# Side-chain substitutions in a minibinder against a putative Urinicoccus acetyltransferase

The target, a putative acetyltransferase from Urinicoccus (possibly one domain of the protein): MQDLIIRQARPQDGEKLLAYLKKIGGETDNLSFGEEGLPLSIQEEETYIQSMADQAGALIYLAFNQQDLVASVSLNPLPGRMGHRAEISLSILKDYWGQGLGSLLLEKALAYARNQGLEFIDLDVATDNTRALRLYEKFAFKKIARLEDYFKIQGNYKDFYRMTLDLRSK

The starting design, a 77-residue helical minibinder: NSLLEEFKEHLQNPEDGIKFIKKLIRKTRSIEAKAFLEDMLKKFKEMRDAGESDEEFRKVADKEAIPFVRWLYTSKQ

Predicted starting complex, target first:
Amino acid sequence: MQDLIIRQARPQDGEKLLAYLKKIGGETDNLSFGEEGLPLSIQEEETYIQSMADQAGALIYLAFNQQDLVASVSLNPLPGRMGHRAEISLSILKDYWGQGLGSLLLEKALAYARNQGLEFIDLDVATDNTRALRLYEKFAFKKIARLEDYFKIQGNYKDFYRMTLDLRSK
Amino acid sequence: NSLLEEFKEHLQNPEDGIKFIKKLIRKTRSIEAKAFLEDMLKKFKEMRDAGESDEEFRKVADKEAIPFVRWLYTSKQ
Repeated sequence: MQDLIIRQARPQDGEKLLAYLKKIGGETDNLSFGEEGLPLSIQEEETYIQSMADQAGALIYLAFNQQDLVASVSLNPLPGRMGHRAEISLSILKDYWGQGLGSLLLEKALAYARNQGLEFIDLDVATDNTRALRLYEKFAFKKIARLEDYFKIQGNYKDFYRMTLDLRSK
Repeated sequence: NSLLEEFKEHLQNPEDGIKFIKKLIRKTRSIEAKAFLEDMLKKFKEMRDAGESDEEFRKVADKEAIPFVRWLYTSKQ
């Protein structure tokens, strides 16, 4: 894991981020998209990155091996009466698993969330994504609901856990 | 057509945008998605009432729609 650079996304990263999403989508059934990635133009992805940079409590950190994007973590604050909460999303290319990168990105995202005054961090994770479950449980996320039959892939159903971390107690 | 293309088709001026977002709010069961859409609706109504041009409305509508659609695609892991 040495020599990785972790920094906030810039609008100029839009093309790389879209290409990254195609790769990560092809590596797992846990995302709502596959190897096709997202149906957004480079300009639309740049607009997304700028909107996150402009929003209090929002965050995109990207991890680079030299110039190759290999992992991403984001915080998306929820609106209105849920404004004390944010959803977290984390993905890492399979070749970079088992190196502590997930823990490092999660630490940075949670530190940012605390600094921004967020009180709860929420996520939805596939019930069979045991690697992600172990990571989130290590950081004291707790399962609060089970979302049954949430994806249907080639006739097979996939369940998700909703997990939450209460930042107020630490 | 993608979900974002559908948004762009309906978010061409304040009147059509407001109508479309109201329709989505009625159909949406997610508390989180509904709250995002209600914030968007409020902003669109403010722009209509302020007499903002269609061009200015489209710029704001893109800034609202793109992050929402992106969130919908990436909320599961």

All structures and outcomes here are computed predictions, with no measured affinities behind them.

The binder's helix 4 lies against the target helix bearing Glu44, Glu45, Thr47 and Tyr48, and against the target loop of Leu38, Pro39 and Leu40. Binder helix 1 also reaches target Glu44, while helix 3 covers a second target loop containing Leu78, Pro79 and Met82. The end of helix 4 and the binder's tail approach target Glu87, Asp124, Tyr150 and Arg162. Each design is made from, and compared with, the best so far, called the reference, which at first is the starting design. All substitutions are in the binder.

1. Ala35Val/Phe36Leu scores level with the reference, which stays in place. Both positions are in helix 3, and both still rest on target Pro79. Leu36 no longer reaches target Leu78 as the phenylalanine does. Elsewhere, binder Glu32 picks up Pro79 and binder Trp71 stops packing against target Glu87. The Pro79 surface seems to accept more than one arrangement of nonpolar side chains.

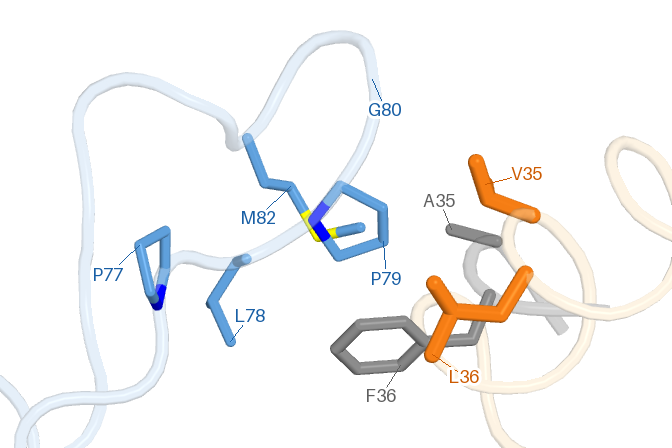
Ala35Val/Phe36Leu beside target Leu78, Pro79 and Met82, with old side chains in gray, new ones in orange and target residues in blue. In every panel, a dashed line is a polar contact in that particular model; the discussion ignores those that don't recur across predictions.

2. Lys63Tyr/Arg70Val/Lys76His/Gln77Leu gives a predicted loss and is set aside. In helix 4, Tyr63 adds packing on target Ser51 and a hydrogen bond to Asp54. In the tail, His76 hydrogen-bonds to target Glu87 and Asp124, while Leu77 gives up the faint contacts of the glutamine. Arg70, also in helix 4, lies against target Leu38, Leu40 and Tyr48 and forms a salt bridge with Glu45; the short valine keeps only Tyr48. That is a plausible source of the loss, but the four substitutions cannot be separated.

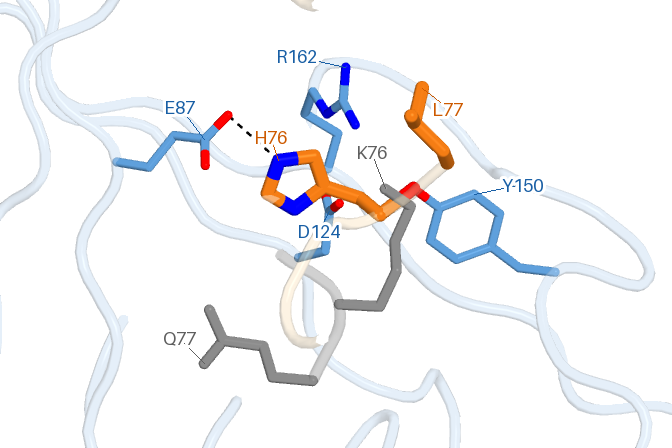
Lys76His and Gln77Leu near target Glu87, Asp124, Tyr150 and Arg162, with the old binder laid onto the new pose.

3. Lys63Gln/Ile66Thr/Arg70Tyr/Lys76Asp scores far below the reference. The binder cannot be placed reliably, so only the old contacts can guide us. Ile66 in helix 4 packs against target Glu44, Thr47 and Tyr48, and threonine offers less nonpolar surface. Tyrosine cannot supply Arg70's charge, and Asp76 would bring an acid close to target Asp124. Any of these could contribute.

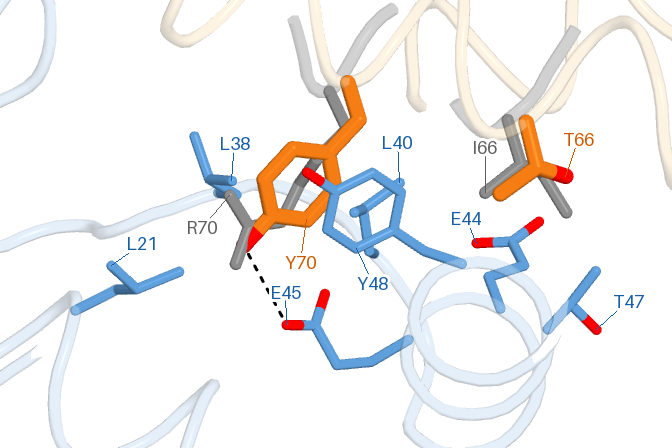
Arg70Tyr and Ile66Thr with target Leu38, Leu40, Glu44, Glu45, Thr47 and Tyr48.

4. Phe36His makes no appreciable difference to the prediction and is not kept. The histidine stays on target Pro79 but loses Leu78, and binder Gln77 gains a hydrogen bond to the backbone of target Leu90. As in design 1, position 36 appears able to do without Leu78, and here even a polar ring serves.

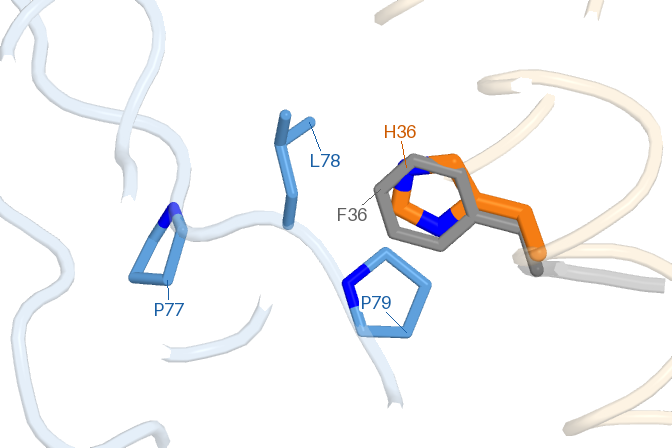
Phe36His next to target Pro77, Leu78 and Pro79.

5. Arg70Gln brings a large predicted loss. Glutamine still packs on target Leu38 and Tyr48, but it misses Leu40, and a neutral hydrogen bond replaces the salt bridge to Glu45. The bond from binder Gln77 to the target Leu90 backbone appears again without rescuing the design. This single substitution shows that Arg70 matters, probably because its long stem lies along nonpolar residues while its charged tip meets an acid.

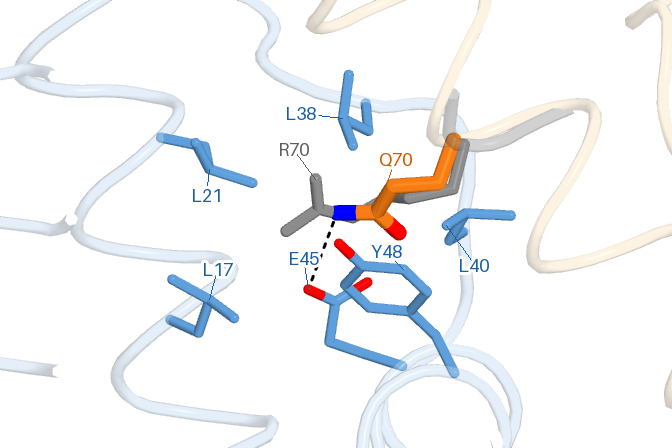
Arg70Gln among target Leu38, Leu40, Glu45 and Tyr48.

6. Glu32Lys yields a predicted gain and becomes the reference. This helix 3 position keeps its packing on target Leu78 and Met82, and the reversed charge adds a salt bridge with target Glu87. The new ion pair is the likely benefit. It apparently outweighs both the nearby positive charge of target Arg162 and the loss of binder Trp71's packing on Glu87.

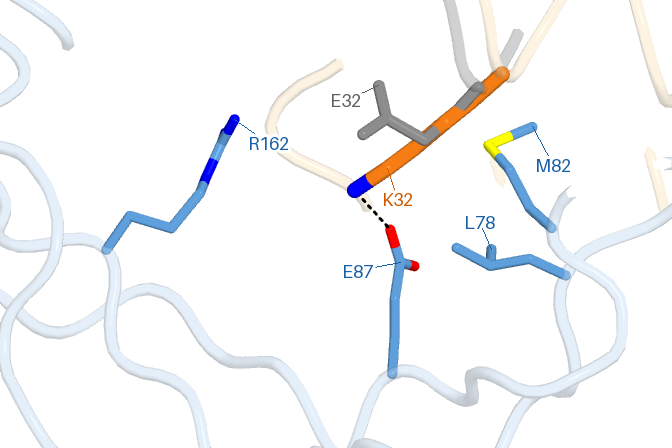
Glu32Lys with target Leu78, Met82, Glu87 and Arg162.

7. Glu38Lys scores about the same as the reference and is not carried forward. It is the same charge reversal in the same helix, but neither side chain makes a lasting contact with the target. The contrast suggests that Lys32 helps through its particular partner, and that extra positive charge alone does little.

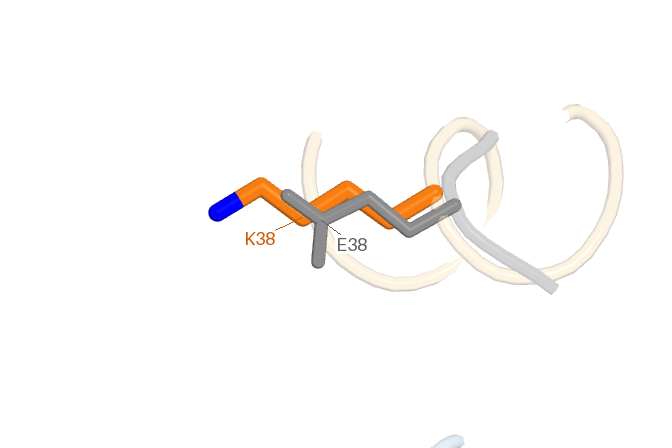
Glu38Lys, with no target residue close enough to be drawn.

8. Lys63Pro/Pro67Met scores above the reference and replaces it. The old helix 4 residues only graze the target, Lys63 at Thr47 and Ser51, and Pro67 at Tyr48 and Ser51. Now Pro63 sits on Thr47, and the flexible methionine spreads over Tyr48, Ser51 and Met52. Fuller coverage of this target helix probably explains the gain. Moving proline to an earlier turn may also suit the binder's helix, though neither substitution is tested alone.

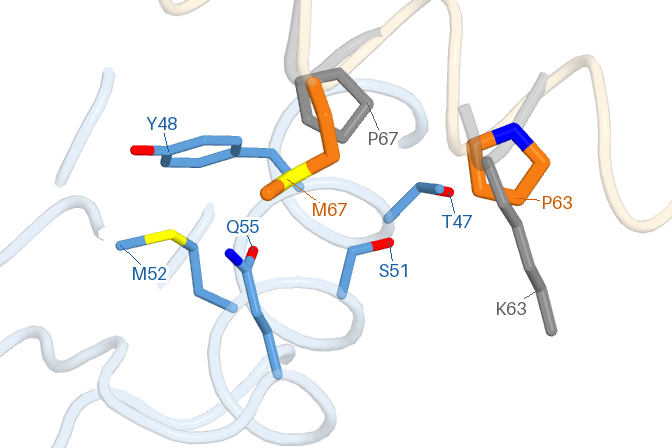
Pro67Met and Lys63Pro against target Thr47, Tyr48, Ser51 and Met52.

9. With Leu11Asn/Tyr73Leu/Ser75His/Lys76Pro comes a predicted gain, and all four pass into the new reference. Loop position 11 has no stable target contact before or after. At the end of helix 4, Leu73 keeps the backbone hydrogen bond to target Ser32 and the packing on Pro39, trading Leu38 for Leu40. His75 hydrogen-bonds to target Glu87, which the serine only brushes.

By this stage Lys76 packs on target Asp124, Tyr150, Phe151 and Phe160. Proline keeps Tyr150, Phe151 and a backbone hydrogen bond to Tyr150, drops the other two and adds Ser32. Its compact ring suits aromatic neighbours and may steady the tail, but the credit belongs to the set.

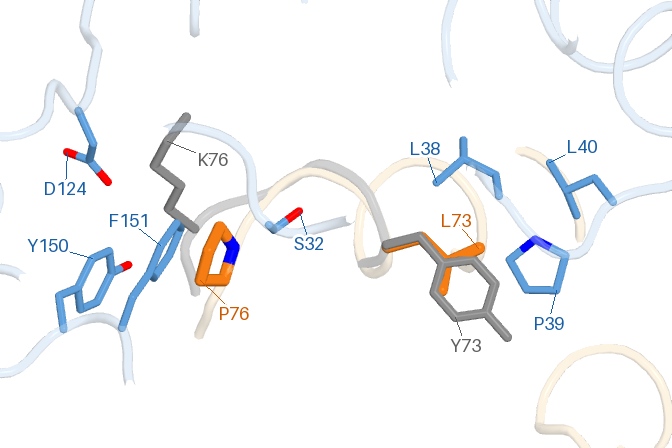
Lys76Pro and Tyr73Leu near target Ser32, Leu38, Pro39, Leu40, Tyr150 and Phe151.

10. Arg70Gln, made on this reference, scores far below it. This time glutamine touches all three of target Leu38, Leu40 and Tyr48, although binder Leu73 loses Leu40. The salt bridge to Glu45 again becomes a plain hydrogen bond. Since the loss recurs with position 70's packing partners intact, the missing charge is the likeliest common cause.

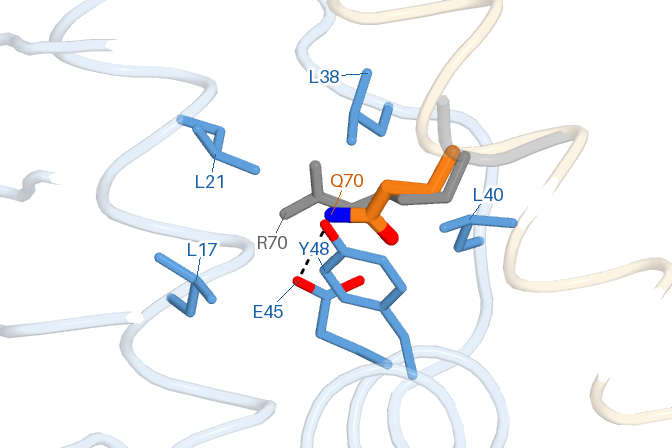
Arg70Gln with target Leu17, Leu21, Leu38, Leu40, Glu45 and Tyr48.

11. For Lys8Arg/Arg70Leu the predicted loss is large, and no dependable pose emerges. Lys8 in helix 1 forms a salt bridge with target Glu44, which arginine could in principle preserve. Leucine at 70 is nonpolar like its neighbours but cannot pair with target Glu45. The earlier results make it the stronger suspect.

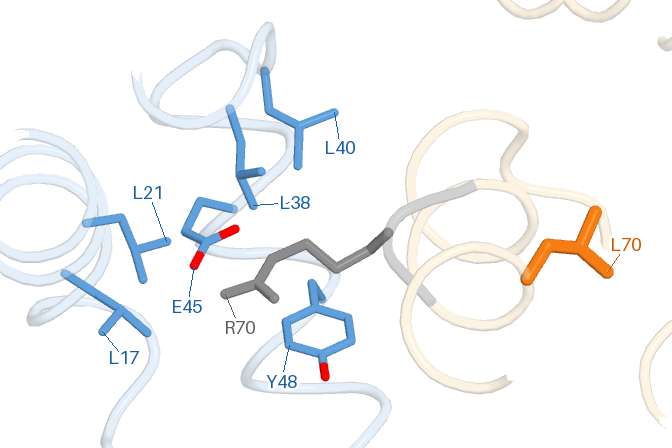
Arg70Leu near target Leu38, Leu40, Glu45 and Tyr48, with the variant laid onto the earlier design's pose.

12. Ile31Met/Ala35Met/Met67Phe/His75Asp scores below the reference and is dropped. In helix 3, Met31 loses a marginal contact with target Met82, while Met35 extends from Pro79 across Gly80, Arg81 and Met82. Phe67 retains target Tyr48 and Met52 but not Ser51. Asp75 exchanges the histidine's hydrogen bond for a negative charge close to target Glu87 and Asp124. Repulsion there is a reasonable, if unisolated, explanation, and Met35's wider contact does not save the design.

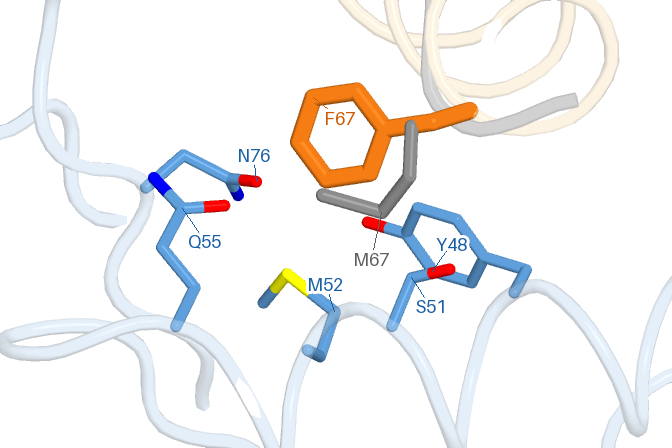
Met67Phe beside target Tyr48, Ser51 and Met52.

13. Arg70Phe leads to a large predicted loss, with the binder's placement left uncertain. An aromatic ring might seem a good match for target Leu38, Leu40 and Tyr48, but it is rigid and offers Glu45 no countercharge. Hydrophobic bulk alone appears unable to replace the arginine.

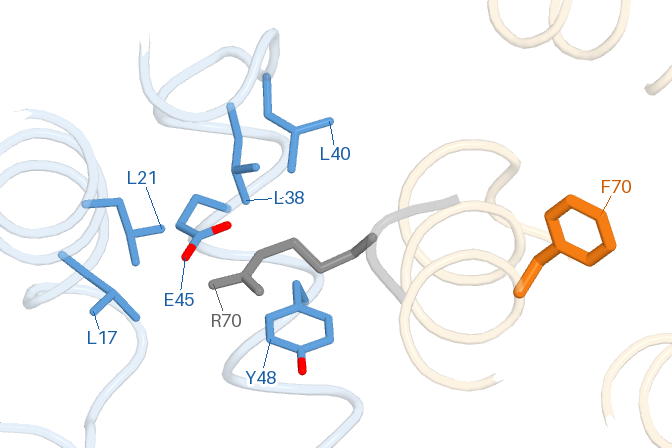
Arg70Phe near target Leu38, Leu40, Glu45 and Tyr48, with the variant laid onto the earlier design's pose.

14. Leu4Asn/Leu73Phe scores well below the reference, a large drop. In helix 1, Asn4 swaps packing on target Glu44 for a hydrogen bond, and binder Lys8 loses its salt bridge to that same residue. Phe73 keeps the backbone bond to target Ser32 and the Pro39 contact but leaves Leu40. Either site could be responsible, although the earlier references carry an aromatic residue at 73, so the ring alone is an uncertain explanation.

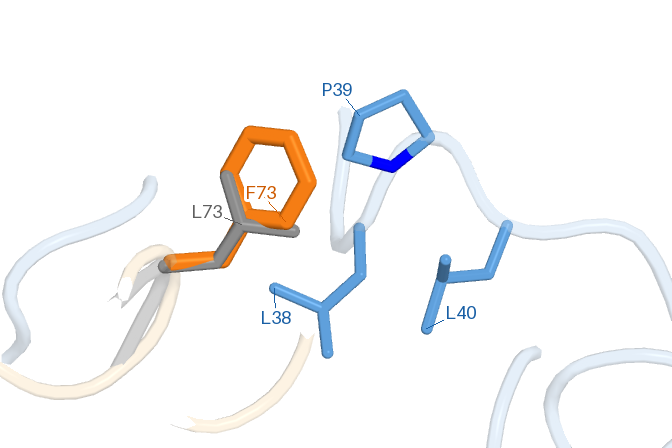
Leu73Phe beside target Leu38, Pro39 and Leu40.

15. A large predicted loss follows Phe36Thr/Pro76Tyr. The small threonine leaves target Leu78 and scarcely reaches Pro79. Tyr76 holds no steady target contact, forfeiting the packing on Ser32, Tyr150 and Phe151 and the backbone bond to Tyr150. A new backbone hydrogen bond from binder Thr74 to target Ser32 does not compensate. Position 36's earlier tolerance points toward the tail, but both of those replacements still covered Pro79, so Thr36 may share the blame.

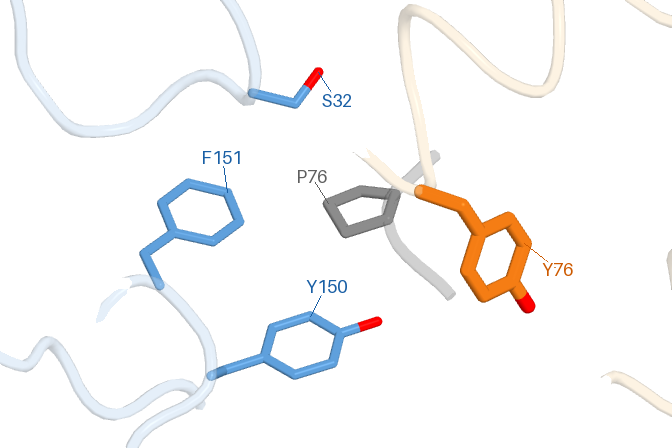
Pro76Tyr with target Ser32, Tyr150 and Phe151.

16. Lys32Val/Ile66Tyr falls far below the reference in the prediction. Val32 keeps only target Met82, losing Leu78 and the Glu87 salt bridge. Tyr66 stays on target Glu44 and Thr47 but loses Tyr48. Binder Phe36 also leaves target Leu78, and binder Pro76 loses its backbone bond to Tyr150, although Thr74 again bonds to target Ser32. The disturbance spans several patches and cannot be assigned to one substitution.

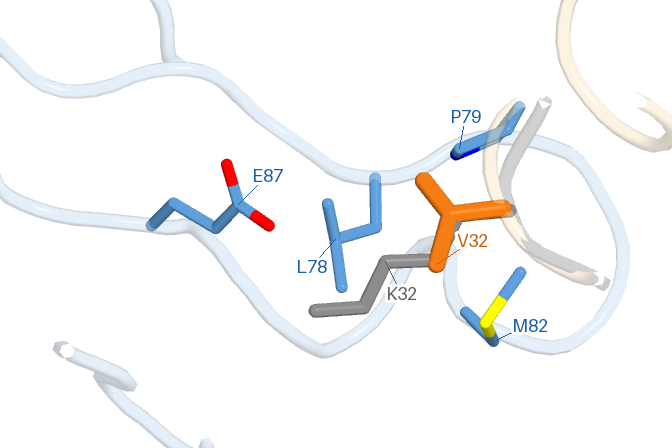
Lys32Val near target Leu78, Pro79, Met82 and Glu87.

The best overall is design 9, which carries Leu11Asn/Glu32Lys/Lys63Pro/Pro67Met/Tyr73Leu/Ser75His/Lys76Pro. It scores far above the starting design, and its interface is predicted with confidence.

Its sequence: NSLLEEFKEHNQNPEDGIKFIKKLIRKTRSIKAKAFLEDMLKKFKEMRDAGESDEEFRKVADPEAIMFVRWLLTHPQ

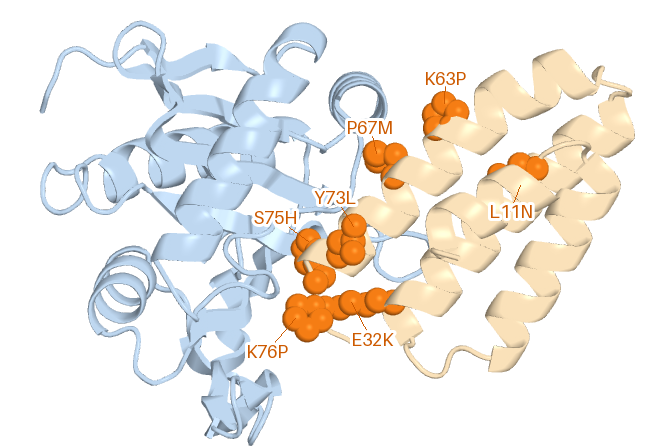
The whole final complex, with the target in pale blue, the binder in pale orange and the side chains that differ from the start as orange spheres.

Against this target, the predictions favor long, positively charged side chains that both pack and reach an acid. The clearest is binder Arg70, which crosses target Leu38, Leu40 and Tyr48 to pair with Glu45; every design that replaces it scores lower. Binder Lys32 follows the same pattern, lying on target Leu78 and Met82 and pairing with Glu87.

The other preferences rest mainly on combined substitutions and are less certain. They favor nonpolar coverage of the target helix by binder Pro63, Ile66 and Met67, with Leu4 and Lys8 meeting target Glu44. They also favor binder Leu73 on target Pro39 and Leu40, a hydrogen-bonding residue such as His75 facing target Glu87, and a compact Pro76 against target Tyr150 and Phe151. Binder position 36 tolerates phenylalanine, leucine or histidine, each of which covers target Pro79. The things to avoid, as modelled, are an uncharged residue at 70, acids facing target Glu87 and Asp124, and changes in side-chain size that give up established packing.